A binder at this site faces a mixed surface. Leucines, a phenylalanine, a tryptophan and a methionine offer nonpolar area to bury, but charged side chains and backbone groups lie among them, and covering those means replacing their hydrogen bonds to water. The target is an antibiotic biosynthesis monooxygenase from Brevundimonas sp., and the binder is a nanobody. All structures and binding effects here are computed estimates that no experiment has tested.

Target sequence: MYGLITRLTANPGQREALTELLVGGLAYRPGCLSYIVALDPQTHDGLWVTEVWMDEAAHKASLAMPETKSFTTRGWPMIATMHDTVVTQPVGGLGLD

Starting nanobody: QVQLVESGGGVVQTGDSLMLSCTVSGHFAFGPAMGWFRQTPRKQREFVAAINYYGDSTIYGNSVKGRFTVSRDNAKNMVYLRMNSLKPEDTAVYFCAVLNSYSLSGRSPENYNYWGQGTQVTVSS

Here is the predicted structure of the unmutated complex.
Amino acid sequence: MYGLITRLTANPGQREALTELLVGGLAYRPGCLSYIVALDPQTHDGLWVTEVWMDEAAHKASLAMPETKSFTTRGWPMIATMHDTVVTQPVGGLGLD
Amino acid sequence: QVQLVESGGGVVQTGDSLMLSCTVSGHFAFGPAMGWFRQTPRKQREFVAAINYYGDSTIYGNSVKGRFTVSRDNAKNMVYLRMNSLKPEDTAVYFCAVLNSYSLSGRSPENYNYWGQGTQVTVSS
Repeated sequence: MYGLITRLTANPGQREALTELLVGGLAYRPGCLSYIVALDPQTHDGLWVTEVWMDEAAHKASLAMPETKSFTTRGWPMIATMHDTVVTQPVGGLGLD
Repeated sequence: QVQLVESGGGVVQTGDSLMLSCTVSGHFAFGPAMGWFRQTPRKQREFVAAINYYGDSTIYGNSVKGRFTVSRDNAKNMVYLRMNSLKPEDTAVYFCAVLNSYSLSGRSPENYNYWGQGTQVTVSS
């Protein structure tokens, strides 16, 4: 499995809209095993995205998908900062069987 | 970890064409937008061009518009800068970079969070 953890900072006032686009647009792509969007309770504009994929190739293929491109058109302008992405090697968990 | 490696620089004559390449490696939650900058020893980095991940949105610096073309091949993790009608004023170190924000300006170095080491382009008279 291939894991990604990303911290985003939304533009002021746009965090809720960005969260809706992430959950509604990106959570159901082929090869995605888990896709969790969480607000950062310590900031007005921060949020976290935690992803688990079957493998790195499935994630790379997802970047070319229509859903991902649609998000980029609508959601990318709402992102003030995309912070460094942490790569993980998930070994299992509830819901990943 | 993000790594960027430019190649294809060299010495050419005024009016020549040259293509620079940038190999992009690393792990990105979303496909990265990419930019090209250039710098001479006593000047700030000058914006040259930028391209979104899908290749369907590009912007150019005024001094290169109409002469330079930015493109990419995501299957190969490559970004390209084709430079036509080169002038002595185009002599610089050329850098590729990853854009960390679309919010206000893809034209400023502050909007880019990963940089290559650069490749020298020298245009002789």

Numbering is sequential along each chain rather than following an antibody scheme. Every substitution is in the nanobody, and each mutant is compared with the template, the best design up to that point.

## Mutant 1: positions 54 and 101

Phenylalanine in place of Tyr54 (CDR2) and tyrosine in place of Ser101 (CDR3) leave predicted binding about the same. Tyr54 hydrogen-bonds to the backbone of target Leu63 and rests against Lys69 and Thr72. Phenylalanine, lacking the hydroxyl, only lies against Ala64 and Lys69. Tyr101 gives up serine's bond to the target's Ala80 backbone and grazes Trp76, Ile79 and Met82. New nonpolar contact may offset the lost bonds, but the two effects cannot be separated. The starting design remains the template.

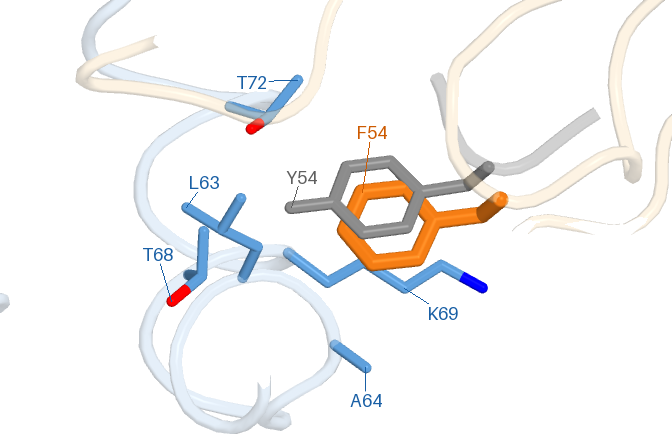
Phenylalanine in place of Tyr54 near target Leu63, Ala64, Lys69 and Thr72, with the old side chain gray, the new one orange and target residues blue. These views use one predicted model apiece and draw its polar contacts as dashes; the text follows the consensus of the predictions, so the two can differ.

## Mutant 2: position 28

Leucine in place of Phe28 (CDR1) is predicted to impair binding severely. Phe28 only brushes target Leu4 and His59, yet the mutant cannot be placed reliably on the target. Such light contacts do not explain the loss; the ring may help shape its own loop. The template stays.

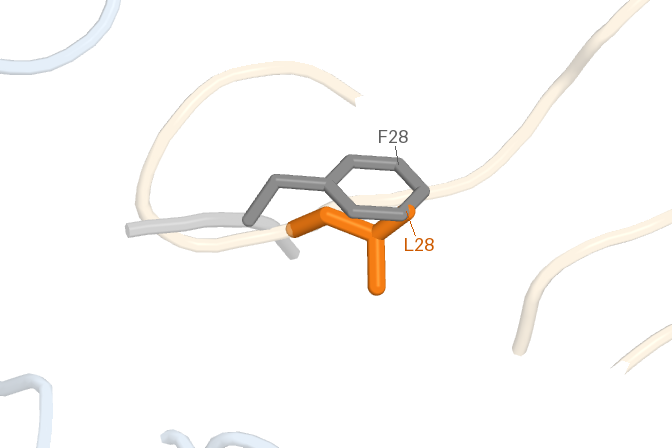
Leucine in place of Phe28, with no target residue near enough to be drawn.

## Mutant 3: position 27

With phenylalanine in place of His27 (CDR1), the modelled interaction gets much weaker. Histidine hydrogen-bonds to target Tyr2 while fitting against that ring and Val87. Phenylalanine has no ring nitrogen to make the bond, which may be why no dependable binding arrangement emerges. His27 is retained.

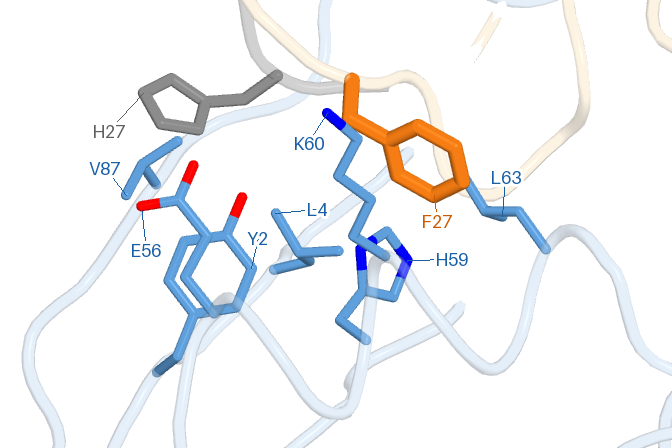
Phenylalanine in place of His27, laid onto the earlier design's pose near target Tyr2, Leu4 and Val87.

## Mutant 4: positions 33 and 103

Glutamate in place of Ala33 (CDR1), together with alanine in place of Ser103 (CDR3), is predicted to improve binding. Ala33 has no lasting contact with the target, whereas the longer glutamate reaches the target's Trp76, perhaps laying its methylene groups against the indole. Position 103 trades a faint contact with target Ile79 for one with Trp76. This pairing cannot show which substitution is responsible, and both enter the new template.

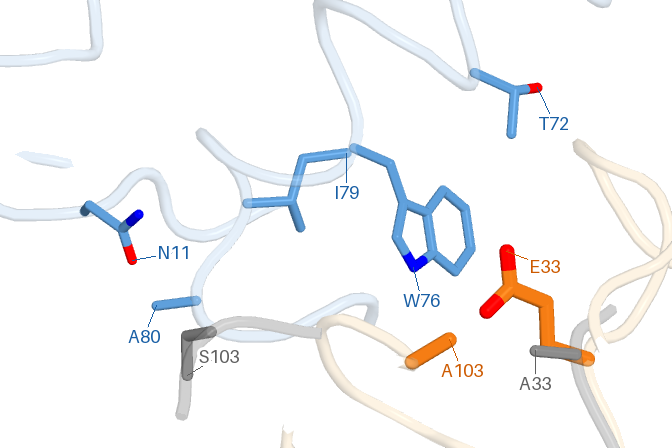
Glutamate in place of Ala33 and alanine in place of Ser103, near target Thr72, Trp76 and Ile79.

## Mutant 5: position 101

The modelled interaction gets weaker with tyrosine in place of Ser101. In this template, serine makes a backbone hydrogen bond with target Trp76. Tyrosine leans on target Met82 instead, and the neighbouring nanobody residue, Asn100, loses its backbone-to-backbone bond with Met82. The bulky ring plausibly disturbs the close approach of the two main chains, although it is tolerated in the different setting of mutant 1. Serine stays.

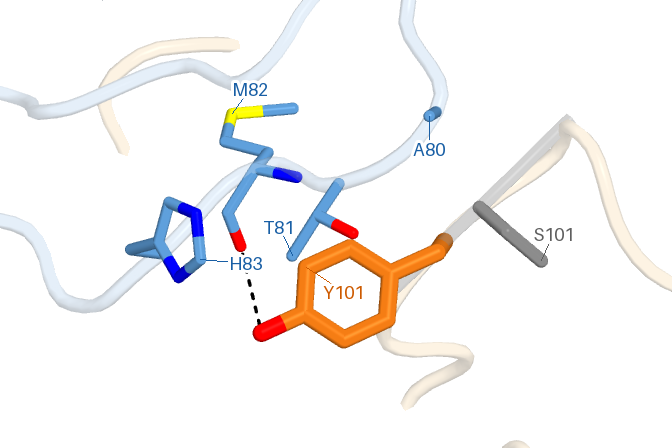
Tyrosine in place of Ser101 beside target Ala80, Thr81 and Met82.

## Mutant 6: position 30

Aspartate in place of Phe30 (CDR1) greatly impairs predicted binding. The phenyl ring nestles among target Leu22, Leu26, Phe71, Trp76 and Met82, while the mutant finds no convincing position. A short carboxylate would leave this hydrophobic pocket underfilled and pay heavily for shedding its water. The substitution is dropped.

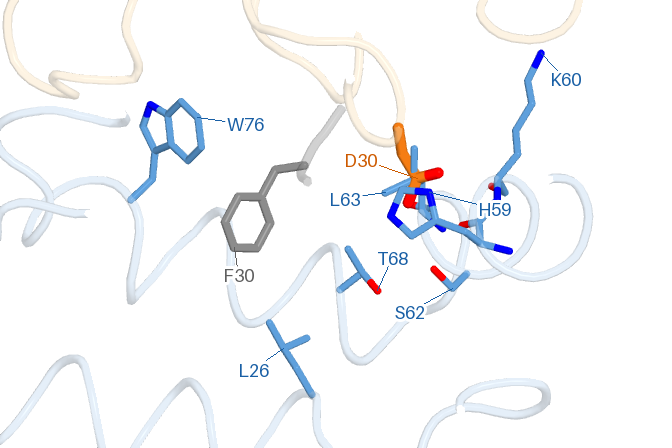
Aspartate in place of Phe30, overlaid on the earlier design's pose near target Leu26, Leu63 and Trp76.

## Mutant 7: position 31

For tryptophan in place of Gly31 (CDR1), the prediction is much weaker binding. Glycine just skims target Leu63. Tryptophan presses against it, and nanobody Phe30 gains contact with target Thr68, but framework Asn77 loses its hydrogen bond to target Lys60. The added bulk may nudge the nanobody out of position, or the loop may need glycine's backbone freedom. The template is unchanged.

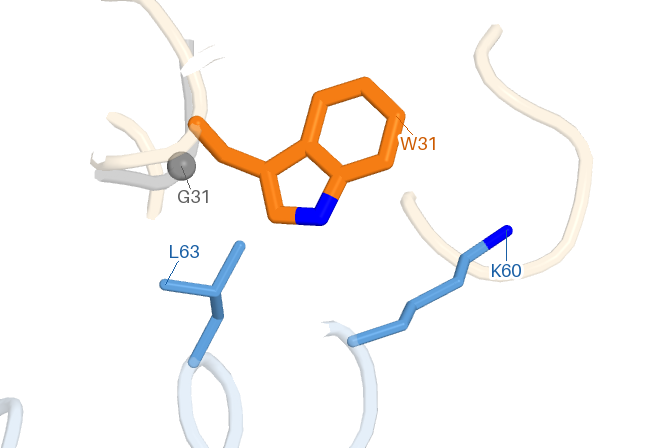
Tryptophan in place of Gly31 next to target Lys60 and Leu63.

## Mutant 8: positions 54 and 114

Arginine in place of Tyr54 and glycine in place of Tyr114 (CDR3) make the modelled interaction far weaker. In the template, Tyr54 hydrogen-bonds to the backbone of target Leu63 and Lys69, and Tyr114 bonds to target Asp84. The mutant has no trustworthy placement. Arginine would bring positive charge close to Lys69, and glycine cannot reach Asp84, so either could be at fault. Both tyrosines remain.

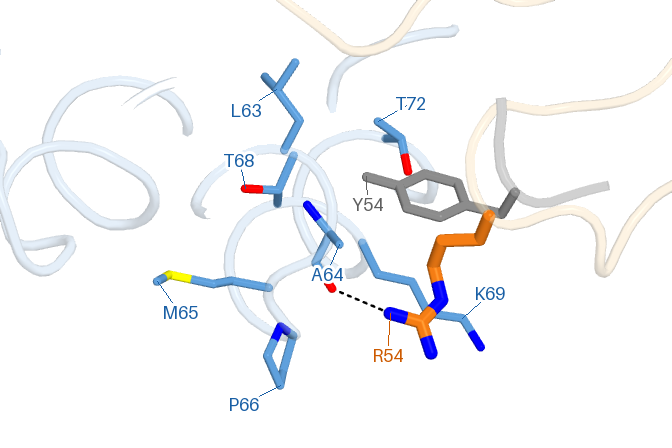
Arginine in place of Tyr54 near target Leu63, Lys69 and Thr72.

## Mutant 9: position 104

With asparagine in place of Leu104 (CDR3), the modelled interaction gets stronger. Neither side chain touches the target consistently, but nanobody Ser101 regains its hydrogen bond to the target's Ala80 backbone. The effect looks indirect: a small polar residue may favor a loop shape that presents Ser101 better. Asn104 joins the template.

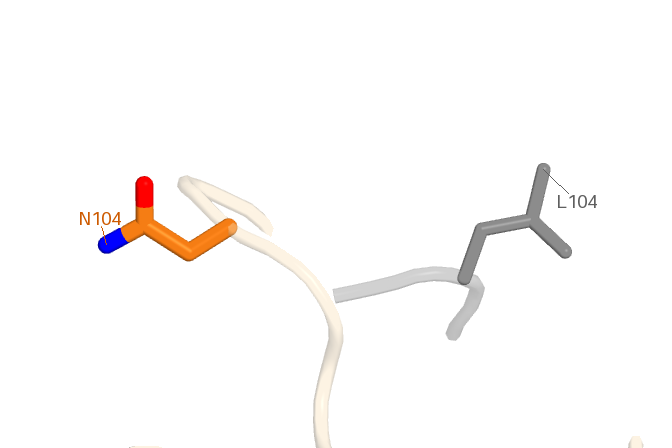
Asparagine in place of Leu104, with the old binder laid onto the new pose and no target residue close enough to draw.

## Mutant 10: position 102

Phenylalanine in place of Tyr102 (CDR3) is predicted to improve binding. Both rings lie against target Trp76, so the contacts alone do not account for the gain. The tyrosine hydroxyl has no evident partner on the target, and removing it may make the ring easier to bury. This mutant becomes the template.

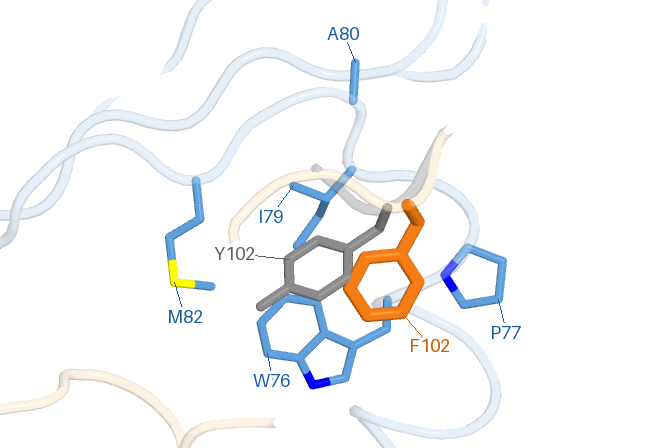
Phenylalanine in place of Tyr102 beside target Trp76, Pro77 and Ile79.

## Mutant 11: positions 54 and 102

Predicted binding falls sharply with isoleucine in place of Tyr54 and tyrosine in place of Phe102. Isoleucine touches target Ala64 and Lys69 but cannot make tyrosine's hydrogen bonds to the backbone. Tyr102 still meets target Trp76, while restoring the hydroxyl disfavored in mutant 10. Nanobody Ala29 also loses a backbone bond with target His59, and Asn100 swaps its backbone-to-backbone link with target Met82 for a different bond to that backbone. Both substitutions may contribute, and neither is kept.

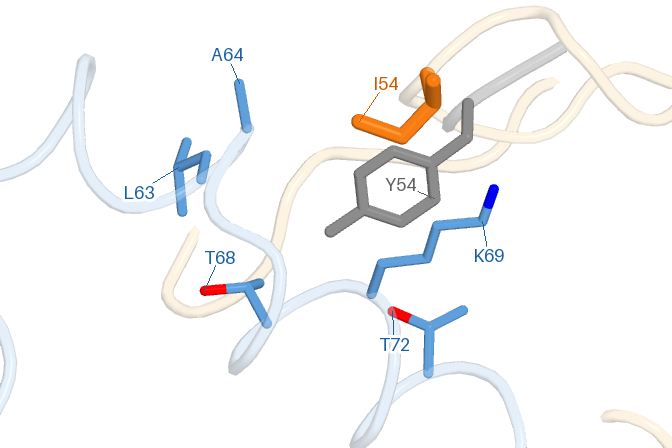
Isoleucine in place of Tyr54 near target Leu63, Ala64 and Lys69.

## Mutant 12: positions 33 and 54

Alanine in place of Glu33, combined with phenylalanine in place of Tyr54, is predicted to impair binding strongly. Glutamate's contact with target Trp76, only slight in this template, disappears. Phe54 spreads across target Ala64, Thr68, Lys69 and Thr72 without tyrosine's hydrogen bonds, and nanobody Ala29 again loses its bond to target His59. Since Phe54 is tolerated in mutant 1, the missing hydroxyl need not be the main cause. The template stands.

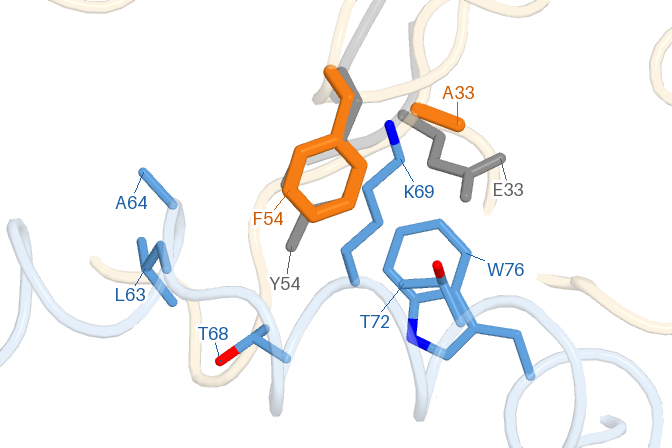
Phenylalanine in place of Tyr54 and alanine in place of Glu33, near target Ala64, Lys69, Thr72 and Trp76.

## Mutant 13: position 30

Lysine in place of Phe30 leaves the modelled interaction much weaker. The ring's contacts with target Leu26, Phe71, Trp76 and Met82 give way to an uncertain placement of the whole nanobody. Taken with the aspartate result, this suggests that the pocket accommodates neither charge. Phe30 stays.

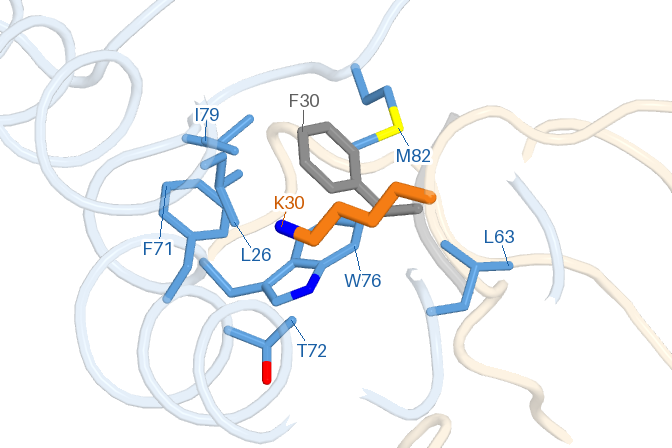
Lysine in place of Phe30, set onto the earlier design's pose among target Leu26, Phe71, Trp76 and Met82.

## Mutant 14: positions 30 and 101

Tyrosine in place of Phe30 and phenylalanine in place of Ser101 bring a large drop in predicted binding, and the nanobody shifts on the target. Tyr30 keeps target Phe71 and Met82 but loses Leu26 and Trp76. Phe101 contacts Trp76 and Met82 instead of bonding to the Ala80 backbone. Nanobody Asn100 loses its backbone link to Met82, and Phe102 leaves Trp76. A hydroxyl in the pocket and crowding at 101 are both plausible causes. Neither substitution is carried forward.

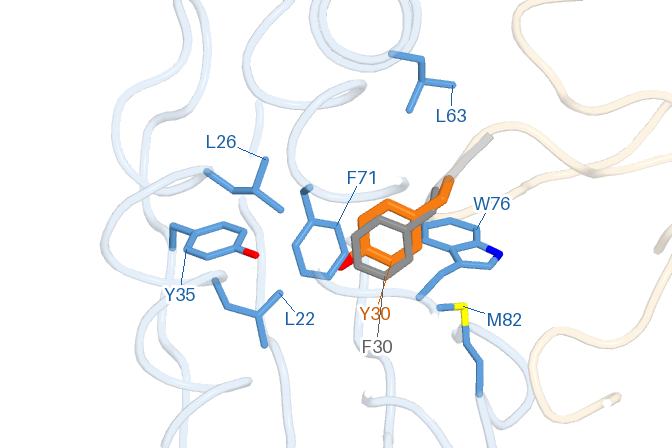
Tyrosine in place of Phe30 among target Leu22, Leu26, Phe71, Trp76 and Met82.

## Mutant 15: position 54

Tryptophan in place of Tyr54 is predicted to impair binding. The indole keeps a hydrogen bond to the target's Leu63 backbone and covers Thr68, Lys69 and Thr72, but the bond to the Lys69 backbone is gone. In this template, broader contact apparently does not make up for tyrosine's polar fit. Tyr54 is retained.

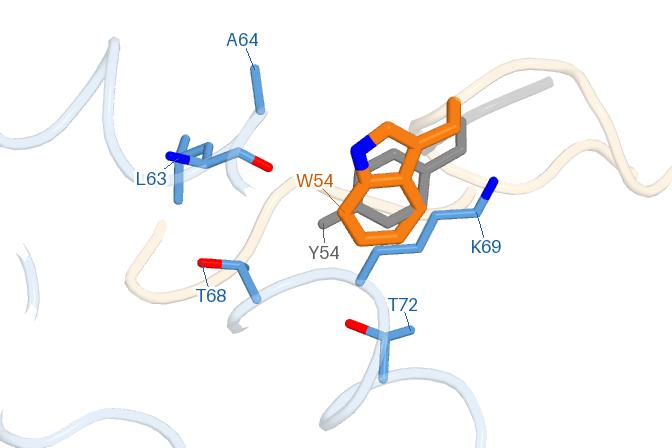
Tryptophan in place of Tyr54 near target Leu63, Thr68, Lys69 and Thr72.

## Mutant 16: position 33

With alanine in place of Glu33, the modelled interaction gets far weaker. Both residues merely graze target Trp76, but nanobody Ser101 loses its bond to the target's Ala80 backbone. Glutamate may therefore act by supporting CDR3. This substitution alone could account for the decline in mutant 12, and it points to Glu33 as a contributor in mutant 4. Glutamate stays.

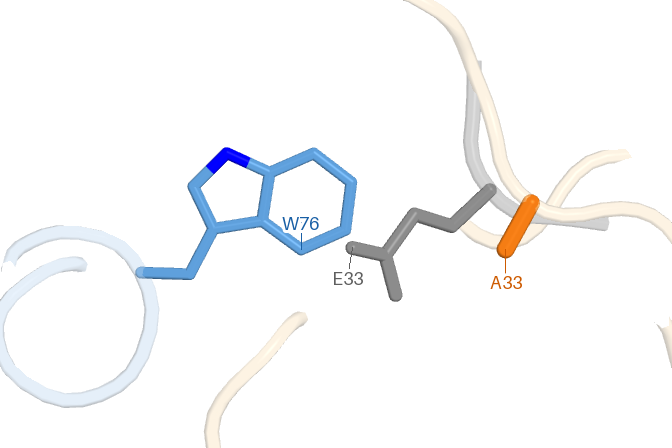
Alanine in place of Glu33 beside target Trp76.

## Mutant 17: position 28

Serine in place of Phe28 weakens predicted binding greatly. Serine keeps the faint contacts with target Leu4 and His59 and adds one with Thr85. However, nanobody His27 no longer rests against target Tyr2, and Asn77 loses its bond to target Lys60. Together with the leucine result, this suggests that the aromatic ring holds neighbouring residues in position. Phe28 is kept.

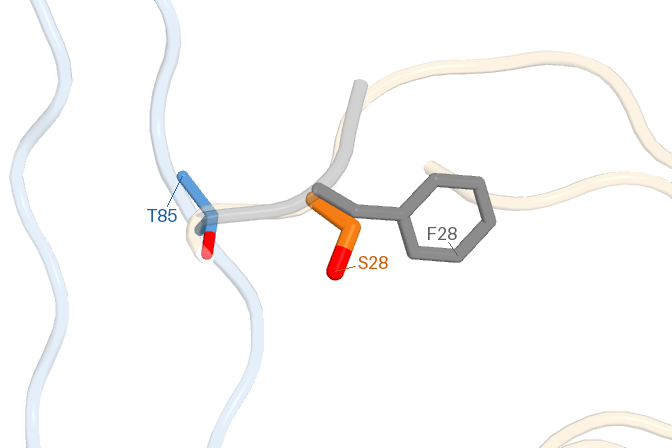
Serine in place of Phe28 near target Thr85.

## What this target wants

The best design is mutant 10, which carries Glu33, Phe102, Ala103 and Asn104. It is predicted to bind far better than the starting nanobody, with moderate confidence in the modelled interface.

Final nanobody: QVQLVESGGGVVQTGDSLMLSCTVSGHFAFGPEMGWFRQTPRKQREFVAAINYYGDSTIYGNSVKGRFTVSRDNAKNMVYLRMNSLKPEDTAVYFCAVLNSFANSGRSPENYNYWGQGTQVTVSS

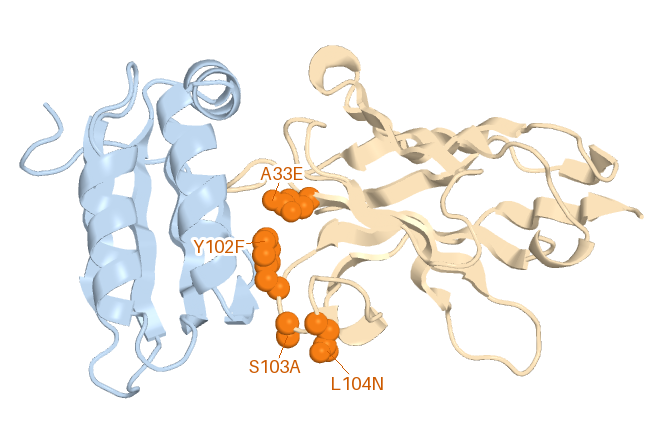
The final complex, with the target pale blue, the nanobody pale orange and the side chains that differ from the start as orange spheres.

The predictions favor a nonpolar aromatic core: nanobody Phe30 in the pocket formed by target Leu26, Phe71, Trp76 and Met82, and Phe102 against Trp76. Around it they favor side chains that combine a ring with a hydrogen bond, namely His27 at target Tyr2 and Tyr54 at the backbone of target Leu63 and Lys69. A small serine at 101 suits the target's Ala80 backbone and leaves room for Asn100 to pair with target Met82.

The model also retains nanobody Ala29 against target Thr6 and His59, Tyr53 against Leu63, a salt bridge from Asp56 to Lys69, and hydrogen bonds from Asn77 to Lys60 and Tyr114 to Asp84. None of these nanobody positions is tested alone.

Residues with little direct contact matter too, with the predictions preferring phenylalanine at 28, glycine at 31, glutamate at 33 and asparagine at 104. They disfavor charge at 30, a hydroxyl on the ring at 102, smaller side chains at 28 or 33, and added bulk at 31, 54 or 101 that gains surface contact at the cost of existing hydrogen bonds.